Q: The target is a bacterial helix-turn-helix domain-containing protein, or possibly one domain of it: MSTTMNPEKRRAELAHFLRNRRSRLAPTQVGLPEAGRRRTPGLRREEVATLANVSVTWYTWLEQGRDIKVSVPVLEGIGRCIIVP
The starting antibody Fv is: VH: QVQLVQSGAEVKKPGASVKVSCRASGYSITTGSISWVRQAPGQGLEWMGWISANLNQADYSQKLQGRVTMTTDTSTNTVYMELRTLQSDDTAVYYCAREPVPNLPTLEYPGFDVWGQGTTVTVSS VL: DVVMTQSPLSLPVTLGQPASISCRSSQSLYYDDDGNYLNWFQQGPGQSPRRLIYKASNRDSGVPDRFSGSGSGTDFTLKISRVEAEDVGVYYCMQYLHPPITFGGGTKVEIK
Where do they meet?

A: Mainly along the target's helices and loops from R44 to V74, where small polar residues and tryptophans lie between charged patches. Numbering is sequential along each chain. All structures and binding effects here are computed, not measured.

Q: The first step combines heavy A58F, E99S and V101Y. A58 grazes target K69, while in CDR-H3, E99 hydrogen-bonds to target T57 and V101 contacts target T50, N53 and V54. Is this predicted to be the better binder?

A: No, far worse, with no reliable placement on the target. Lost hydrogen bonding or crowding could be responsible.

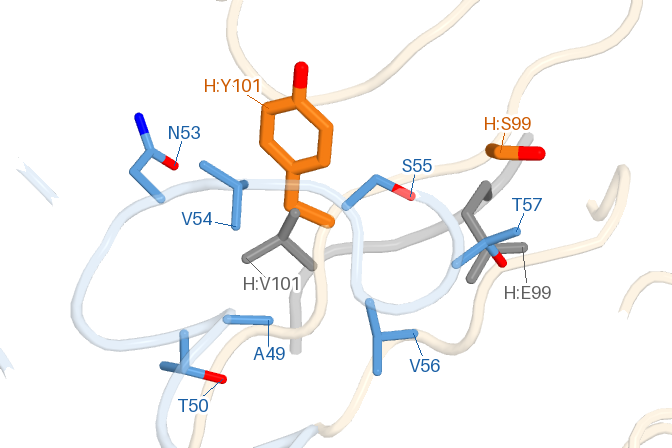
Heavy V101Y and E99S near target T50, N53 and T57, with old side chains gray, new ones orange and the target blue. Here and below, any dashes link polar atoms that lie close in one sampled model; some don't hold up in repeat predictions, and the text doesn't count them.

Q: Heavy P105 brushes target P33, heavy Y109 touches target E46, and light L97's backbone bonds to target W61 and Q64. Do P105V, Y109F and L97I tighten predicted binding?

A: No, they weaken it. The pose is uncertain, and no single change can be blamed.

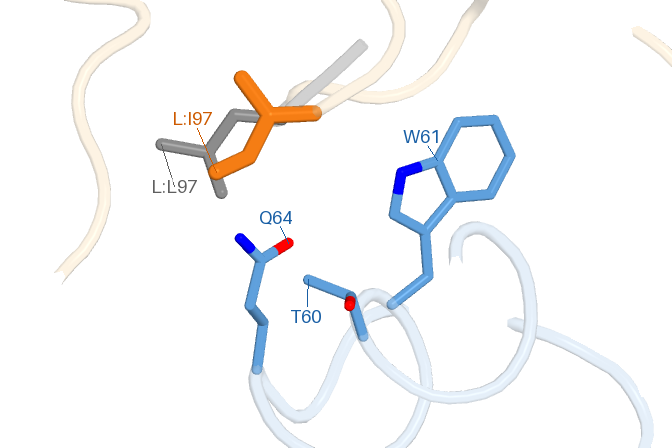
Light L97I near target W61 and Q64.

Q: Heavy W50 lies against target T57, W58 and W61, and heavy D59 grazes target K69. Light Y31 bonds to target R19 and touches R45, T60 and Q64. Are W50G, D59Y and Y31G helpful or harmful?

A: Roughly neutral, as predicted. The glycines give up most contact, but heavy Y59 reaches target W58 and W61, perhaps standing in for the lost tryptophan.

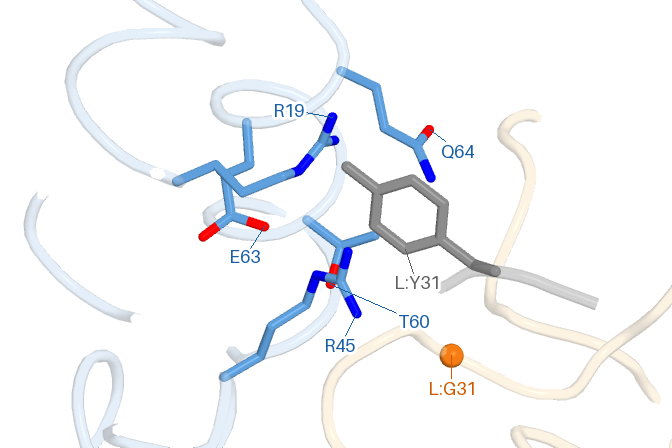
Light Y31G near target R19, R45 and Q64.

Q: Heavy N54, in CDR-H2, hydrogen-bonds to target N53's backbone. Is N54L predicted to be better?

A: No, worse, without a dependable pose. Leucine's side chain cannot hydrogen-bond, which probably matters at this polar spot.

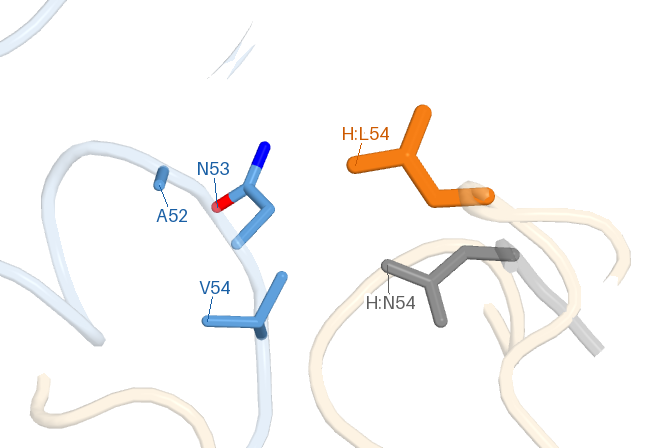
Heavy N54L near target N53.

Q: Light Y96, in CDR-L3, bonds through its backbone to target W61. Is Y96F expected to bind more tightly?

A: No, about as tightly. The bond needs no hydroxyl and survives. The ring gains contact with target T57, while light Y31 loses its bond to target R19.

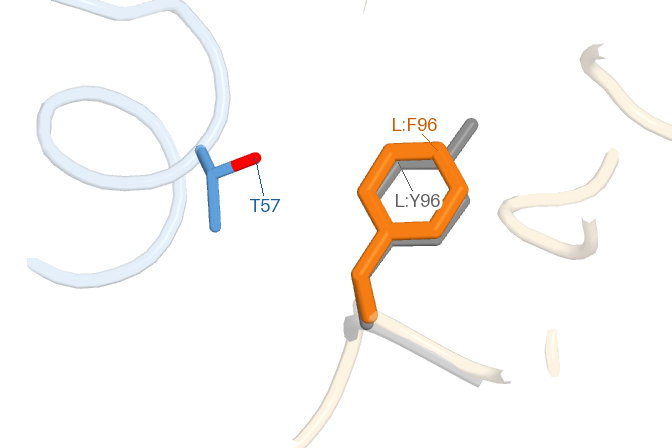
Light Y96F near target T57.

Q: Heavy E99 sits against target S55 and bonds to T57. Does E99W help or harm?

A: It is predicted to harm greatly, leaving no trustworthy pose. A large ring probably fits poorly where glutamate meets small hydroxyl-bearing residues.

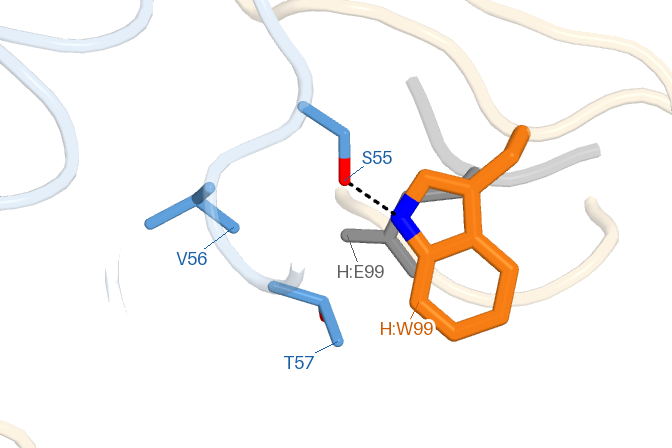
Heavy E99W near target S55 and T57.

Q: Heavy L55, in CDR-H2, touches target V54, W58 and V74. Is L55Y predicted to be better?

A: Yes, far better, and it becomes the best design so far. Tyrosine contacts target V54, P73, V74 and G77 and bonds to A52's backbone. Its ring seems to cover the nonpolar patch while its hydroxyl anchors it. Heavy G32 and Q57 also gain bonds to target N53 and S71, though heavy N54 loses its own.

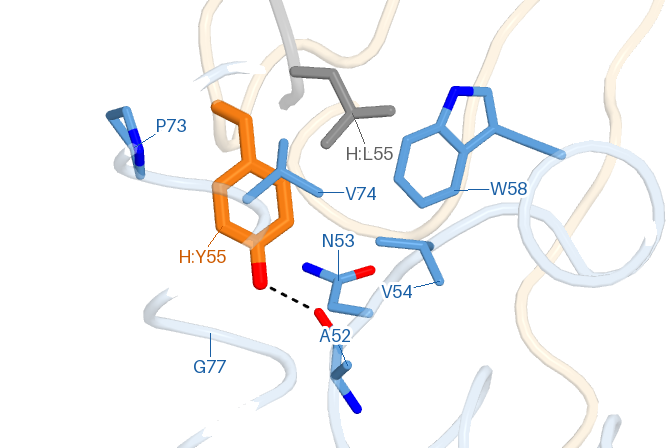
Heavy L55Y near target A52, V54, P73 and V74.

Q: Light Y31, in CDR-L1, rests against target R45, T60 and Q64. Does Y31W tighten predicted binding?

A: No, it is comparable. Tryptophan keeps those neighbors and adds target E63, but heavy-chain contacts slip elsewhere. Extra ring area apparently buys little here.

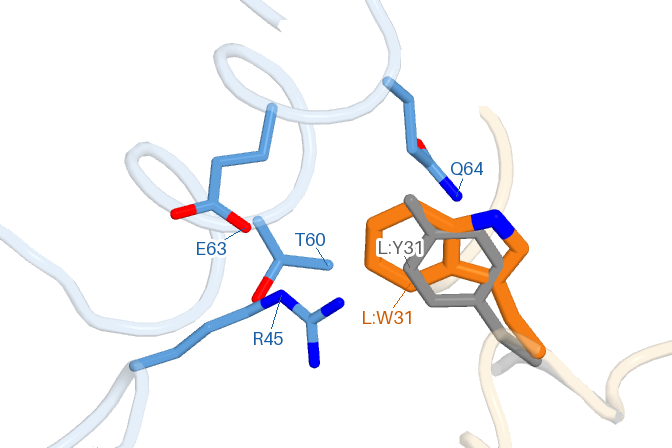
Light Y31W near target R45, E63 and Q64.

Q: Light P99, in CDR-L3, touches target W61 and R66. Is P99I helpful or harmful?

A: Harmful, by prediction. Isoleucine touches the same residues, so local contacts don't explain it. Proline may hold the loop in shape.

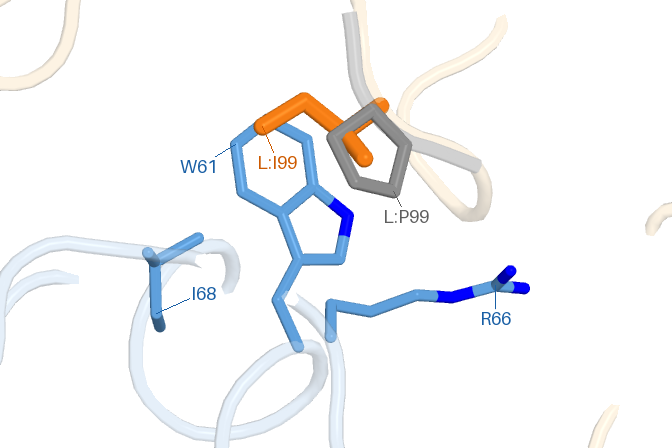
Light P99I near target W61 and R66.

Q: Heavy Y55 occupies the patch around target V74, heavy V101 touches target T50 and N53, and light D32 forms salt bridges with target R19 and R45. Is combining Y55V, V101T and D32G predicted to be better?

A: No, far worse, and the placement is unreliable. Losing the tyrosine and the charge pairing could both contribute.

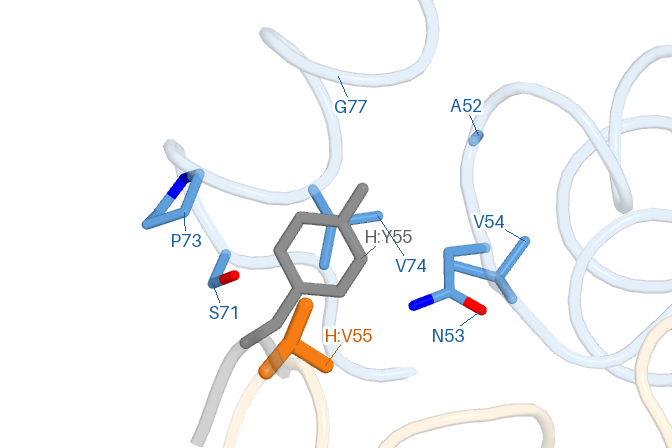
Heavy Y55V near target A52, P73 and V74.

Q: Heavy Y55 bonds to target A52, light Y96 to target W61, and light H98 to target R66. Do Y55L, Y96F and H98Y give tighter predicted binding?

A: No, much weaker. Light F96 keeps its backbone bond, but light Y98 merely touches target R66, and heavy L55 loses target A52, P73 and G77. Undoing the earlier tyrosine gain is the likeliest cause.

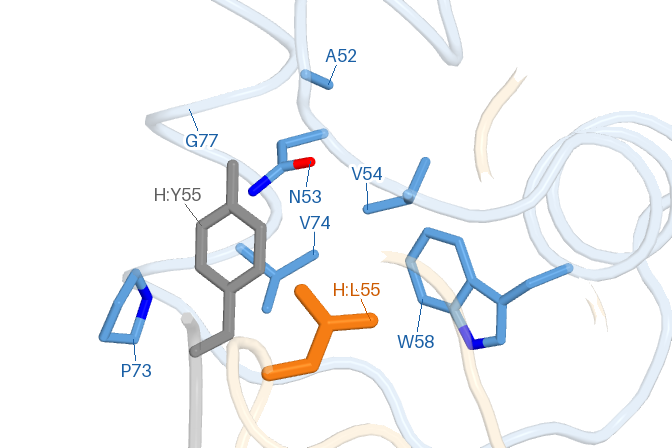
Heavy Y55L near target A52, W58 and P73.

Q: Light D33 has no lasting contact, light L97's backbone bonds to target W61 and Q64, and light I101 touches target W61. Do D33N, L97N and I101Y help or harm?

A: They are predicted to help, giving the new best design so far. Light N33 just grazes target R39. Light N97 bonds to target Q64 by side chain and backbone, and to R66 by backbone, while light Y101 spans target T57 and W61. Better polar pairing and wider coverage may contribute, but the credit belongs to the set.

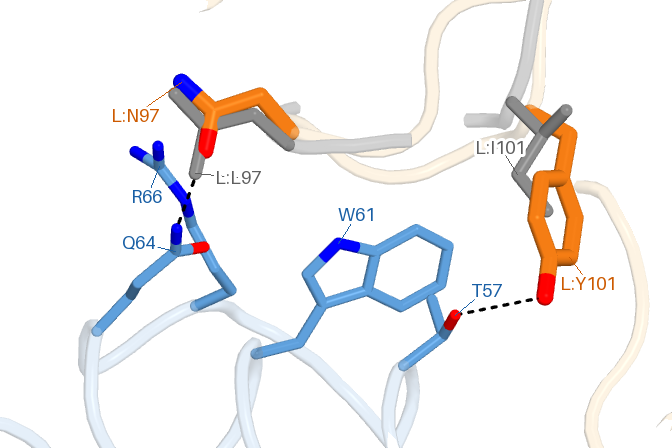
Light L97N and I101Y near target T57, W61, Q64 and R66.

Q: Heavy W50, in CDR-H2, now lies against target W58. Is W50V predicted to be better?

A: No, far worse. Valine loses that contact and only skims target S55. Unlike the earlier glycine, it has no tyrosine at heavy 59 that might fill the gap.

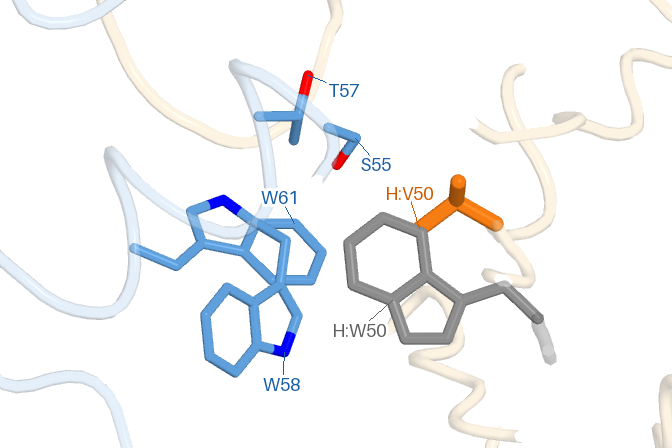
Heavy W50V near target S55 and W58.

Q: Heavy P110, in CDR-H3, lightly touches target V56 and T57. Is P110L expected to bind more tightly?

A: No, less tightly. Leucine holds no steady contact, and the loop's contacts shift, suggesting that proline shapes it.

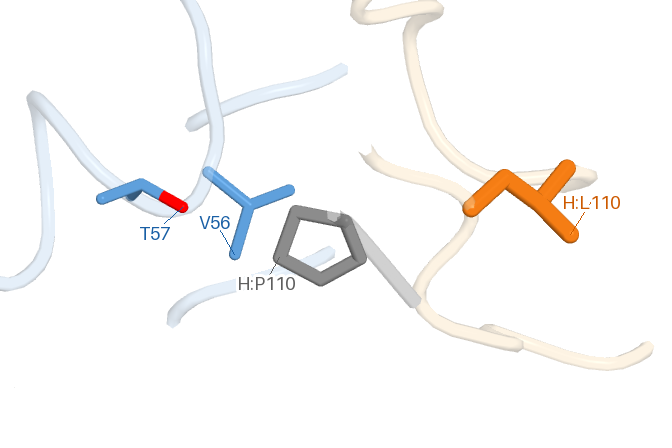
Heavy P110L near target V56 and T57.

Q: Heavy W50 meets target W58, heavy P110 skims target V56, and light N97 bonds to target Q64 and R66. Are W50Y, P110T and N97W helpful or harmful?

A: Very harmful, in the prediction. Heavy Y50 bonds to target W58, but heavy T110 has no steady contact, and light W97 loses the side-chain bond to target Q64 and the backbone bond to R66. Their shares cannot be separated.

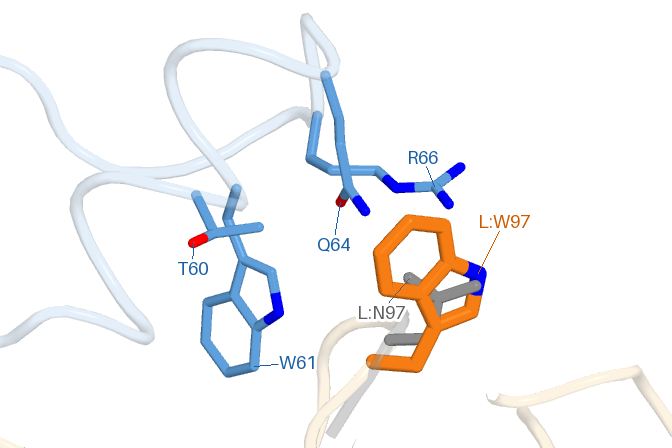
Light N97W near target W61, Q64 and R66.

Q: Light Y96 touches target T57 and bonds by its backbone to W61. Is Y96F predicted to be better in this design?

A: Yes, better, making it the best design so far. Its own contacts are unchanged, but heavy E99 gains a bond to target S55, and heavy P102 and Y109 settle against target T50 and V56. The same change was neutral earlier, so its value seems to depend on its surroundings.

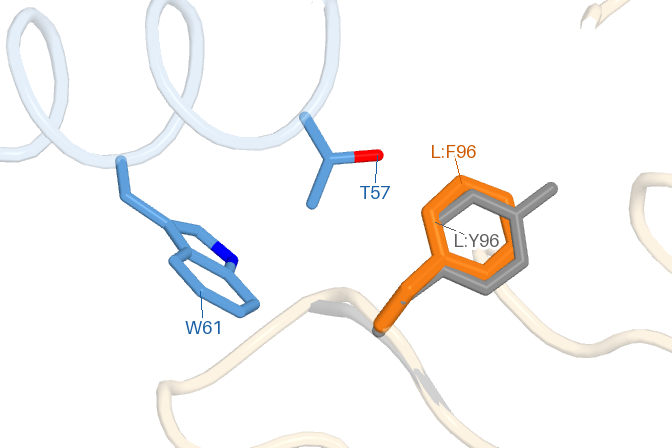
Light Y96F near target T57 and W61.

Q: Heavy N54 now rests against target N53. Does N54S tighten predicted binding?

A: No, it stays about level. Serine hydrogen-bonds to target N53, so a small polar residue seems acceptable where leucine fared worse.

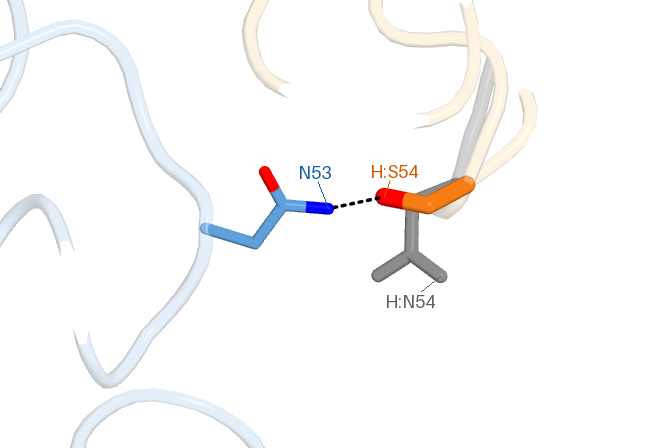
Heavy N54S near target N53.

Q: Heavy Q57, in CDR-H2, bonds to target S71. Does Q57N help or harm?

A: Neither; the prediction is roughly neutral. The shorter asparagine only brushes target K69, S71 and V74, suggesting that the bond adds little.

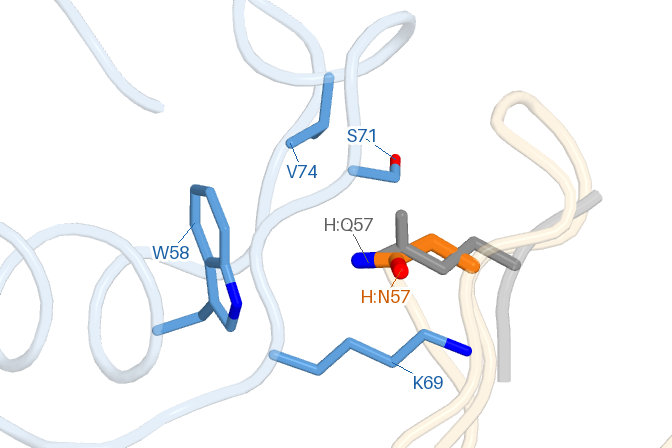
Heavy Q57N near target K69, S71 and V74.

Q: Which design is best overall?

A: The one with heavy L55Y and light D33N, Y96F, L97N and I101Y. It is predicted to bind far better than the start, with a confidently modelled interface: VH: QVQLVQSGAEVKKPGASVKVSCRASGYSITTGSISWVRQAPGQGLEWMGWISANYNQADYSQKLQGRVTMTTDTSTNTVYMELRTLQSDDTAVYYCAREPVPNLPTLEYPGFDVWGQGTTVTVSS VL: DVVMTQSPLSLPVTLGQPASISCRSSQSLYYDNDGNYLNWFQQGPGQSPRRLIYKASNRDSGVPDRFSGSGSGTDFTLKISRVEAEDVGVYYCMQFNHPPYTFGGGTKVEIK

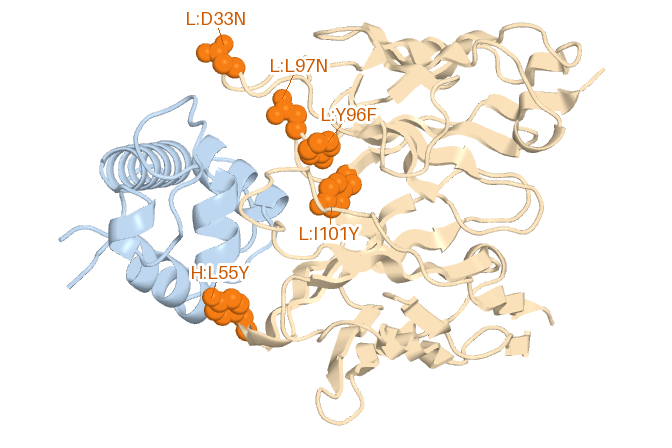
The final complex, with the target pale blue, the binder pale orange and changed side chains as orange spheres.

Q: What does this target want from a binder?

A: The predictions most clearly favor tyrosine at heavy 55, covering the patch around target V74 and bonding to A52. They also favor keeping heavy W50 against target W58, heavy E99 beside target S55 and T57, and a small polar residue at heavy 54.

In the light chain, they favor F96, N97 and Y101 together along target T57, W61 and Q64, though the latter two changes are never tested alone. Light D32, D34 and K55 pair with target R45 and E46 in the model, but their individual worth is unknown.

They disfavor tryptophan at heavy 99, leucine at heavy 54, shrinking heavy 50 without a replacement ring nearby, and swapping light P99 or heavy P110 for a branched side chain.